The target is an HPr-rel-A system PqqD family peptide chaperone from Saprospirales.

Target sequence: MPDDPKLPSQKAPAMKLNPNIALSESGFLFHASTGDSYTVNPTGLHILQLIRQERSIQEIEETLTETYDLGELQAKEDVHDYLQYLRQLKIVIDE

Starting nanobody, numbered sequentially along the chain: EVQLVESGGGLVQAGGSLRLSCVASGITGRIINQAWYRQPPGNERDWVATIVPFFMTYADSVKGRFTVSRDNAKNTLYLQMNSLEPEDTATYYCWDKQRDIWGQGTLVTVSS

Co-folded model of the target and the binder:
């Protein structure tokens, strides 16, 4: 059995938009703490809005396959990669 | 076996627009992290833009004028360049970061 170093009761910890992120309806993001700015496309903006609405990763993946005609595997992989970058940049945080 | 081929370069007047394409062939996996770089004549290669799923970043010198996008069905990366300036004159390269593979470049010349 693989030894996972961490646990837990909450396998998918709640993630949220970092409060220091200003997000516009055009997909422009400003990180007030670092002064950096970023752009997401309309799909990326939709995902951030779903995160702000506290939707699960599964719900986000389903939304992509239904709304944007993405294959189920592609949606799953793309969402995981996107979230990885968002976490690295502190746009999305765990709490 | 993986190849990247840029196209769409050419001569354009200042203030004009061009759309560059980078077609990937021979892919045996996901394309995740790609970028555009440019090399002005006599200078080093400079970063222009990066795209990962749903997320794009740009060099300050091109923000608001350039847009990177990707069509996964065609394995094609695009760079829409608007409001071109003579300083945008360069050979433009696409780069697949995962595989560390570059295209051969497409020349963009912006005349005043």
């Amino acid at each position: 059995m693989p030894d996972d170093p961490k646990l837990p009761s909450q396998k998918a910890p709640a993630m949220k938009l970092n409060p220091n992120i200003a997000l516009s309806e055009s997909g422009f993001l400003f990180h007030a703490s670092t002064g950096d700015s970023y752009t997401v496309n309309p799909t990326g903006l939709h995902i951030l809005q779903l995160i702000r609405q506290e939707r699960s990763i599964q719900e986000i993946e389903e939304t992509l396959t239904e709304t944007y005609d993405l294959g189920e595997l592609q949606a799953k992989e793309d969402v995981h990669d996107y979230l990885q970058y968002l976490r690295q940049l502190k746009i999305v945080i765990d709490e | 076996e993986v190849q990247l081929v840029e196209s769409g370069g050419g001569l354009v007047q200042a203030g004009g627009s061009l759309r560059l394409s980078c077609v990937a062939s021979g892919i045996t996996g996901r394309i995740i992290n790609q970028a555009w770089y440019r090399q002005p004549p006599g200078n080093e290669r400079d970063w222009v833009a990066t795209i990962v799923p749903f997320f794009m970043t740009y060099a300050d010198s091109v923000k608001g004028r350039f847009t990177v996008s990707r069509d996964n069905a065609k394995n094609t990366l695009y760079l829409q360049m608007n409001s071109l300036e003579p300083e945008d004159t360069a050979t433009y390269y696409c780069w697949d970061k995962q595989r560390d593979i570059w295209g051969q470049g497409t020349l963009v010349t912006v005349s005043s």

All structures and binding outcomes here are computed predictions, and none comes from an experiment.

The first round makes the substitution F54→L in the binder's CDR2, which is predicted to be harmful. F54 forms a backbone hydrogen bond with target N41 and rests its ring against T43, G44, I47, D78 and Y82. With leucine, the model cannot place the binder reliably, perhaps because the smaller side chain fills this site poorly. The starting sequence remains the working design.

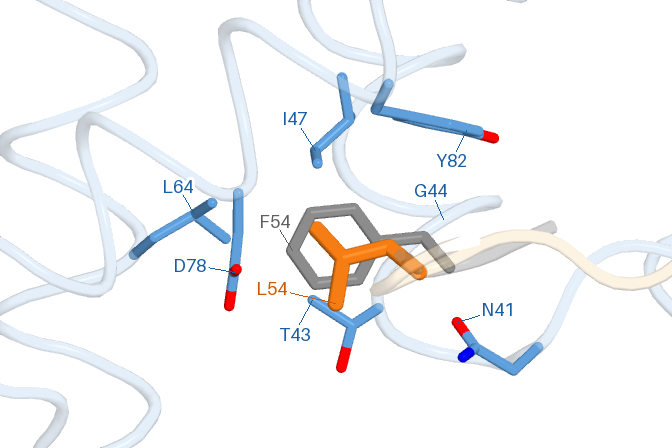
F54→L near target N41, I47, D78 and Y82, with the old side chain gray, the new one orange and target residues blue. Dashes in these pictures mark polar contacts in a single prediction; the discussion ignores those that don't recur across predictions.

With F55→I at the next CDR2 position, the binder is more likely to bind, by the model. The phenylalanine touches target Y38, Y82, L86, L89 and I91. Isoleucine keeps Y38 and Y82 and trades the rest for V40 and Y85, while binder N33 loses its hydrogen bond to Y85. The branched shape may fit this hydrophobic patch better. This variant becomes the working design.

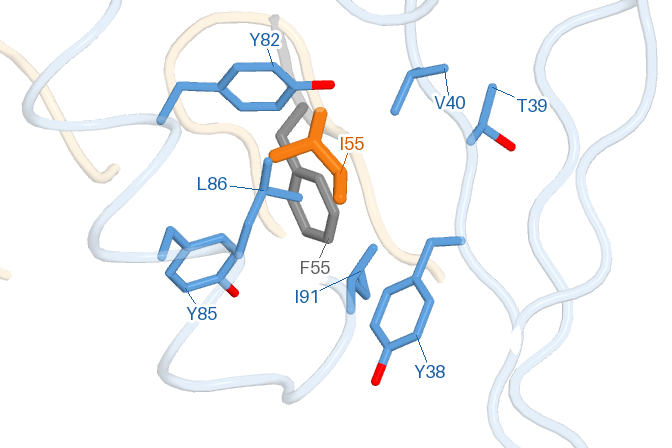
F55→I among target Y38, V40, Y82, Y85 and L86.

R30→K + I32→T + F54→V is predicted to be very harmful and is dropped. In CDR1, R30 forms salt bridges with target E77, D78 and D81, and I32 leans on D81. The variant has no dependable binding pose. Losing the ring at 54 is a plausible cause, but the CDR1 changes may contribute.

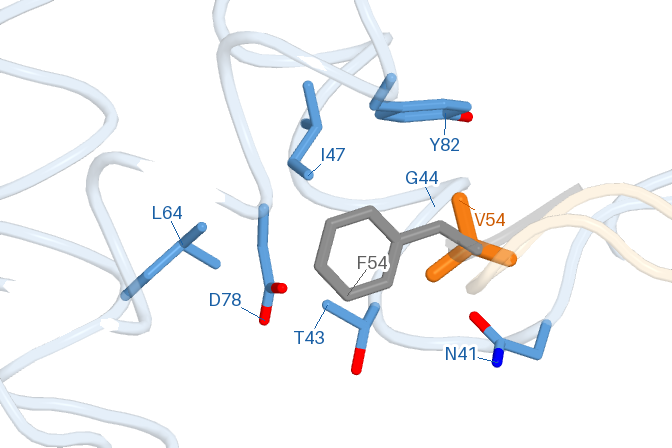
F54→V beside target N41, T43, I47 and Y82.

F54→Y is harmless in the prediction, but brings no gain. Tyrosine keeps the ring contacts and the backbone bond to target N41, and its hydroxyl adds a hydrogen bond to D78. That bond may only repay the cost of taking the hydroxyl out of water. The working design keeps F54.

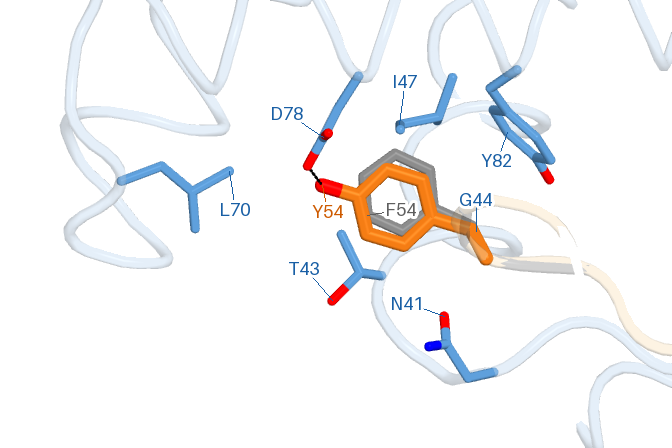
F54→Y with target N41, I47, D78 and Y82.

Y58→V, in CDR2, leaves the binder about as likely to bind, by the model. The tyrosine only grazes target T39, and valine has no lasting contact. Binder F54 gains a contact with target L64, and T57 a hydrogen bond to the backbone of target S37, without net benefit. Y58 stays.

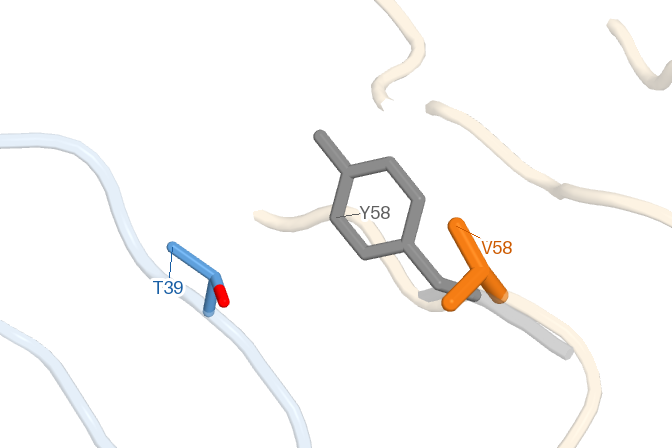
Y58→V near target T39.

The next round, R30→G + F54→Y + I55→M, is predicted to be harmful. Glycine gives up the salt bridges and merely brushes target Q74. Methionine keeps V40, Y82 and Y85 but exchanges Y38 for L86, and Y54 again bonds to D78. Since F54→Y alone is neutral, the loss probably arises at 30, 55 or both. None is kept.

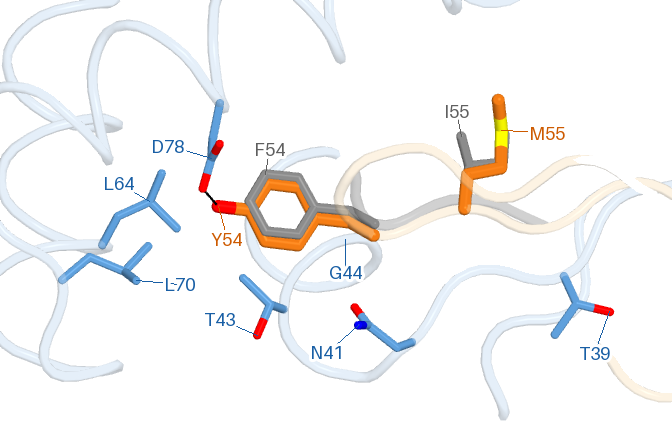
F54→Y and I55→M with target T39, N41, T43 and D78.

F54→L + I55→V makes the binder much less likely to bind, by the model, and is rejected. Both side chains shrink where they meet the target around Y82, and no reliable pose emerges. F54→L is already unfavorable in the starting design, so the share due to valine is unknown.

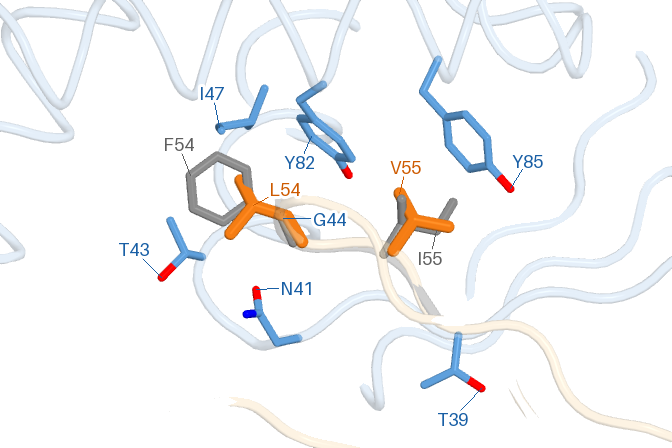
F54→L and I55→V near target N41, I47, Y82 and Y85.

I55→E alone is predicted to be very harmful, and the model again fails to settle on a pose. Isoleucine sits among target Y38, V40, Y82 and Y85. Glutamate would bring a negative charge into this largely nonpolar patch with no positive partner, which probably explains the loss. I55 is retained.

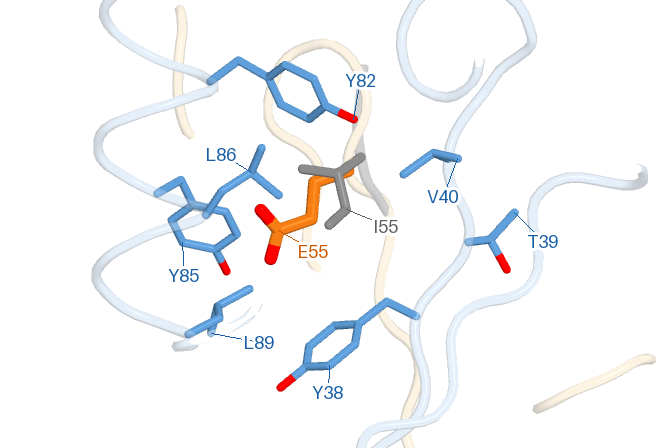
I55→E, laid onto the earlier design's pose, among target Y38, V40, Y82 and Y85.

For V52→I in CDR2, the prediction is essentially unchanged. Both side chains lie against target Y85, and the extra carbon finds no new partner. The working design keeps valine.

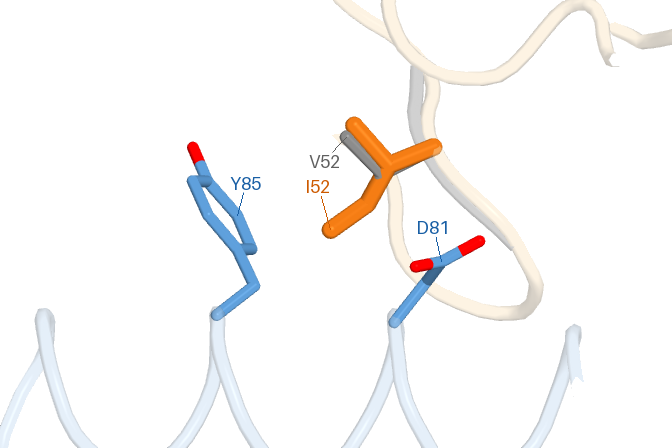
V52→I beside target D81 and Y85.

After R30→K + T50→V, the binder is less likely to bind, by the model. Lysine still pairs with target E77 and D78, but loses the salt bridge to D81 and the close packing against E77. CDR2 position 50 barely reaches Y85 with either residue. Arginine's broad guanidinium group may span the acidic cluster better, although the substitutions are not separated. Both are discarded.

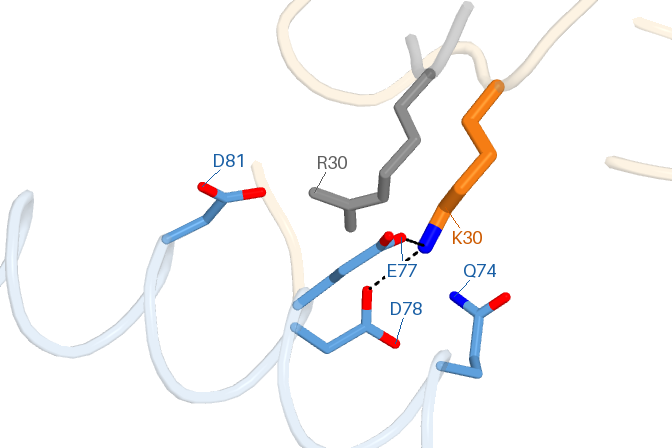
R30→K facing target E77, D78 and D81.

Q34→N + P53→L + F54→Y is predicted to be very helpful and becomes the working design. In CDR2, proline 53 touches only target D78, whereas leucine extends along the helix to D81 and Y82. Y54 adds its hydrogen bond to D78, and CDR1 position 34 has no persistent target contact in either form. With F54→Y neutral by itself, the wider packing of L53 is a plausible source of the gain, but no variant isolates it.

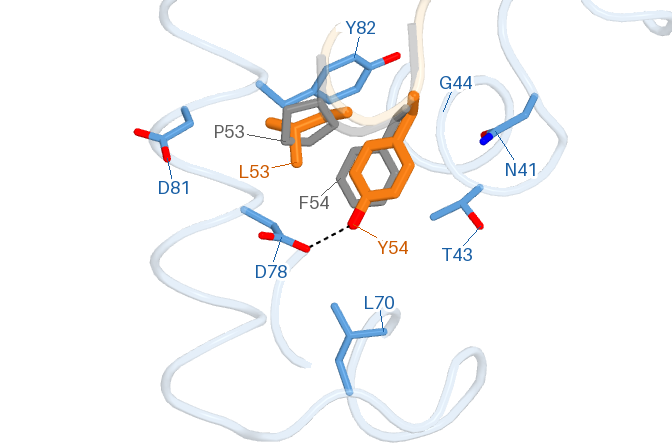
P53→L and F54→Y against target N41, D78, D81 and Y82.

N33→Y + N34→Q, in CDR1, makes the binder more likely to bind, by the model. N33 has no regular target contact at this stage, and tyrosine only skims target Y85. Position 34, restored to glutamine, still contributes no contact, and binder I32 loses its packing against D81. These contacts do not explain the improvement. Both substitutions are carried forward.

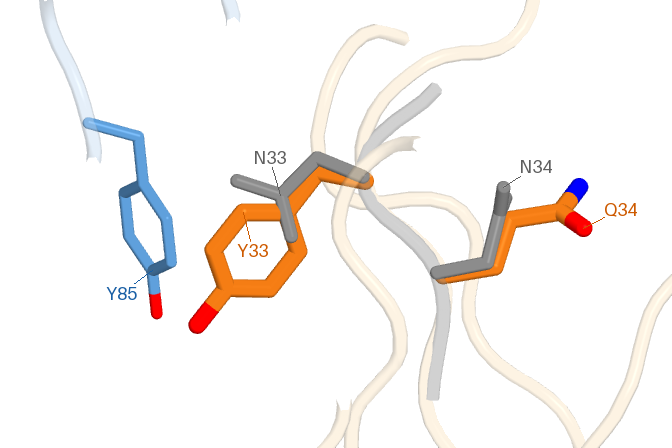
N33→Y and N34→Q, with target Y85.

The combination I32→T + L53→Y + Y54→L is predicted to be very harmful. L54 keeps the backbone bond to target N41 but loses I47 and D78, including the side-chain hydrogen bond. Y53 also leaves D78, reaching Y85 instead, and T32 loses a faint contact with D81. Weaker packing around D78 may underlie the decline. The working design is unchanged.

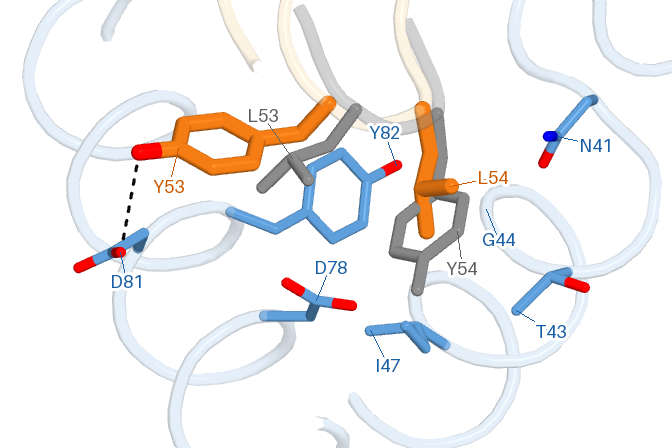
L53→Y and Y54→L near target N41, I47, D78 and Y82.

T57→V, in CDR2, is predicted to be harmless, with no advantage. The similarly shaped side chains both rest on target Y38, suggesting that the threonine hydroxyl matters little. T57 stays.

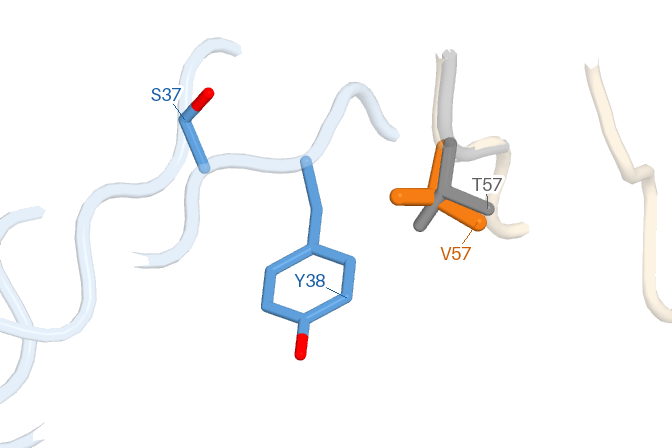
T57→V next to target S37 and Y38.

Y58→F leaves the predicted likelihood of binding about the same and is not adopted. Either ring makes only a glancing contact with target T39. Together with the valine result, this suggests a permissive position at the edge of the interface.

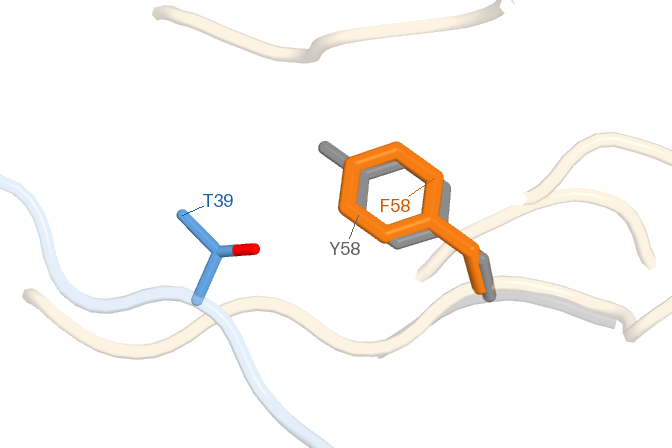
Y58→F close to target T39.

With L53→R + M56→L + T57→I, all in CDR2, the binder is much less likely to bind, by the model. Arginine gains a salt bridge to target D78 but loses contact with D81. M56 forms a backbone hydrogen bond with strand residue T39 and lies along T39, V40 and N41, whereas leucine keeps only the T39 interactions. I57 still meets Y38. Elsewhere, binder Y54 loses its packing with D78, I55 its contact with V40, and framework K63 its hydrogen bond to S37. The new charge pair apparently cannot offset this general loosening, and the set is dropped.

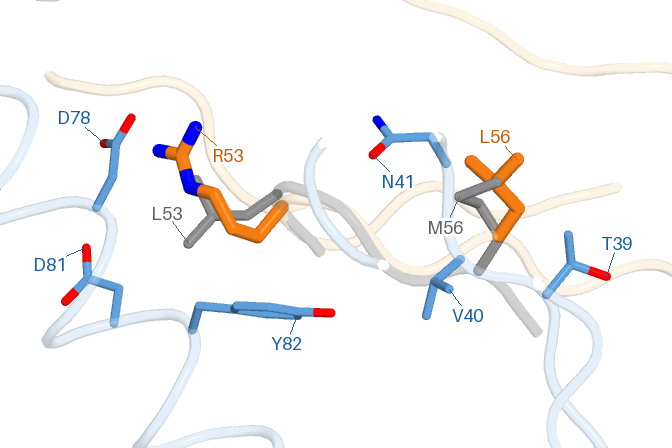
L53→R and M56→L with target T39, V40, N41 and D78.

R30→N + I55→W is predicted to be very harmful. Asparagine replaces the salt bridges with just a hydrogen bond to target D78. Tryptophan keeps isoleucine's partners and adds L29, L86, L89 and I91, while binder I32 regains D81. The broader contact does not rescue the design. The lost charge, the bulk at 55 or both may be responsible, and neither substitution is kept.

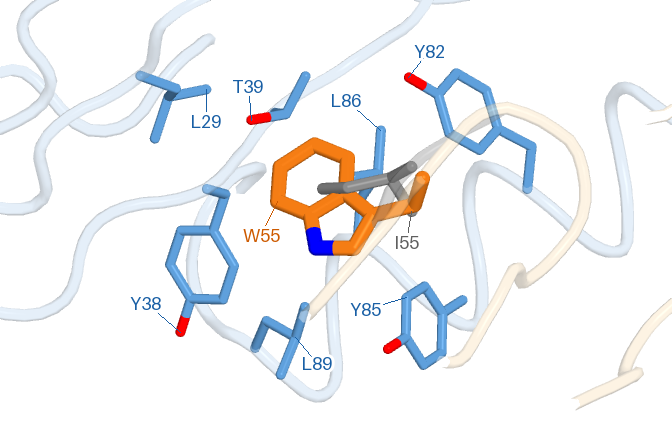
I55→W among target L29, Y38, Y82, Y85 and L89.

The model finds R30→W + L53→Y much less likely to bind. Tryptophan touches target Q74 instead of the acidic cluster, and Y53 again exchanges D78 for Y85. Binder Y54 no longer packs against D78, and both I55 and M56 lose V40. This suggests that the bulky rings disturb how CDR2 is seated, though their separate effects are unknown. The working design stands.

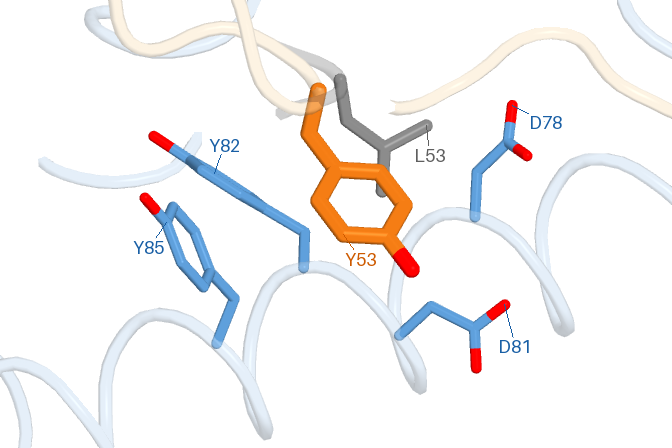
L53→Y alongside target D78, D81, Y82 and Y85.

V52→Y is predicted to be harmless but no better. Tyrosine keeps valine's contact with target Y85 and also reaches D81. As with isoleucine, added size brings no benefit here, so V52 is retained.

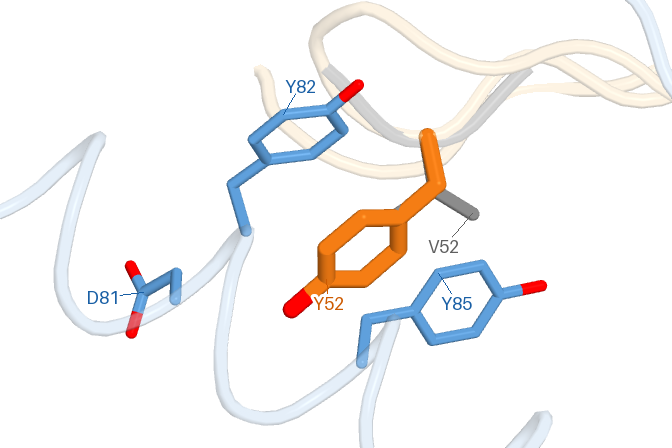
V52→Y near target D81, Y82 and Y85.

The best design overall is the working design reached with N33→Y + N34→Q. It differs from the start by N33→Y + P53→L + F54→Y + F55→I. By the model, it is much more likely to bind, and its interface is predicted with confidence.

Final sequence: EVQLVESGGGLVQAGGSLRLSCVASGITGRIIYQAWYRQPPGNERDWVATIVLYIMTYADSVKGRFTVSRDNAKNTLYLQMNSLEPEDTATYYCWDKQRDIWGQGTLVTVSS

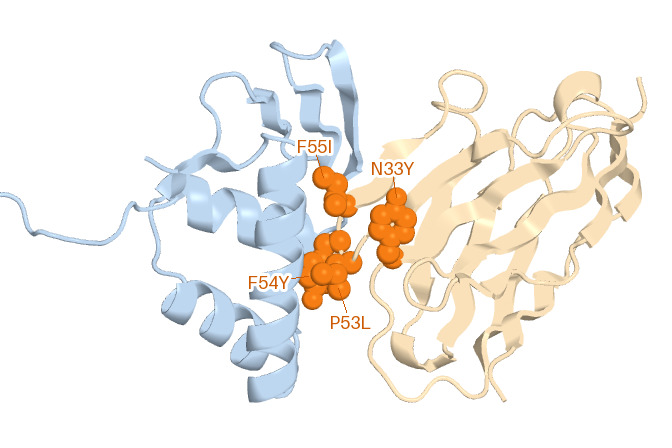
The final complex, with the target pale blue, the binder pale orange and side chains that differ from the start shown as orange spheres.

For this target, the predictions favor a binder whose CDR2 pairs its backbone with target T39 and N41 and fills the adjoining surface between strand and helices. Position 54 suits an aromatic ring, phenylalanine or tyrosine, against target T43, G44, I47, D78 and Y82. Position 55 does best with isoleucine, a branched hydrophobic residue, among Y38, V40, Y82 and Y85. The best design also has leucine at 53 along D78, D81 and Y82, methionine at 56 along the strand, and a positively charged arginine at 30 facing E77, D78 and D81. Support for these choices, and for tyrosine at 33, comes only from combined substitutions. Binder positions 52, 57 and 58 tolerate the single changes tried.

The predictions argue against a smaller aliphatic residue at 54 or a negative charge at 55. Less directly, they disfavor replacing R30 or putting tyrosine or arginine at 53, since every variant doing so fares worse. Additional contacts alone do not ensure a better prediction.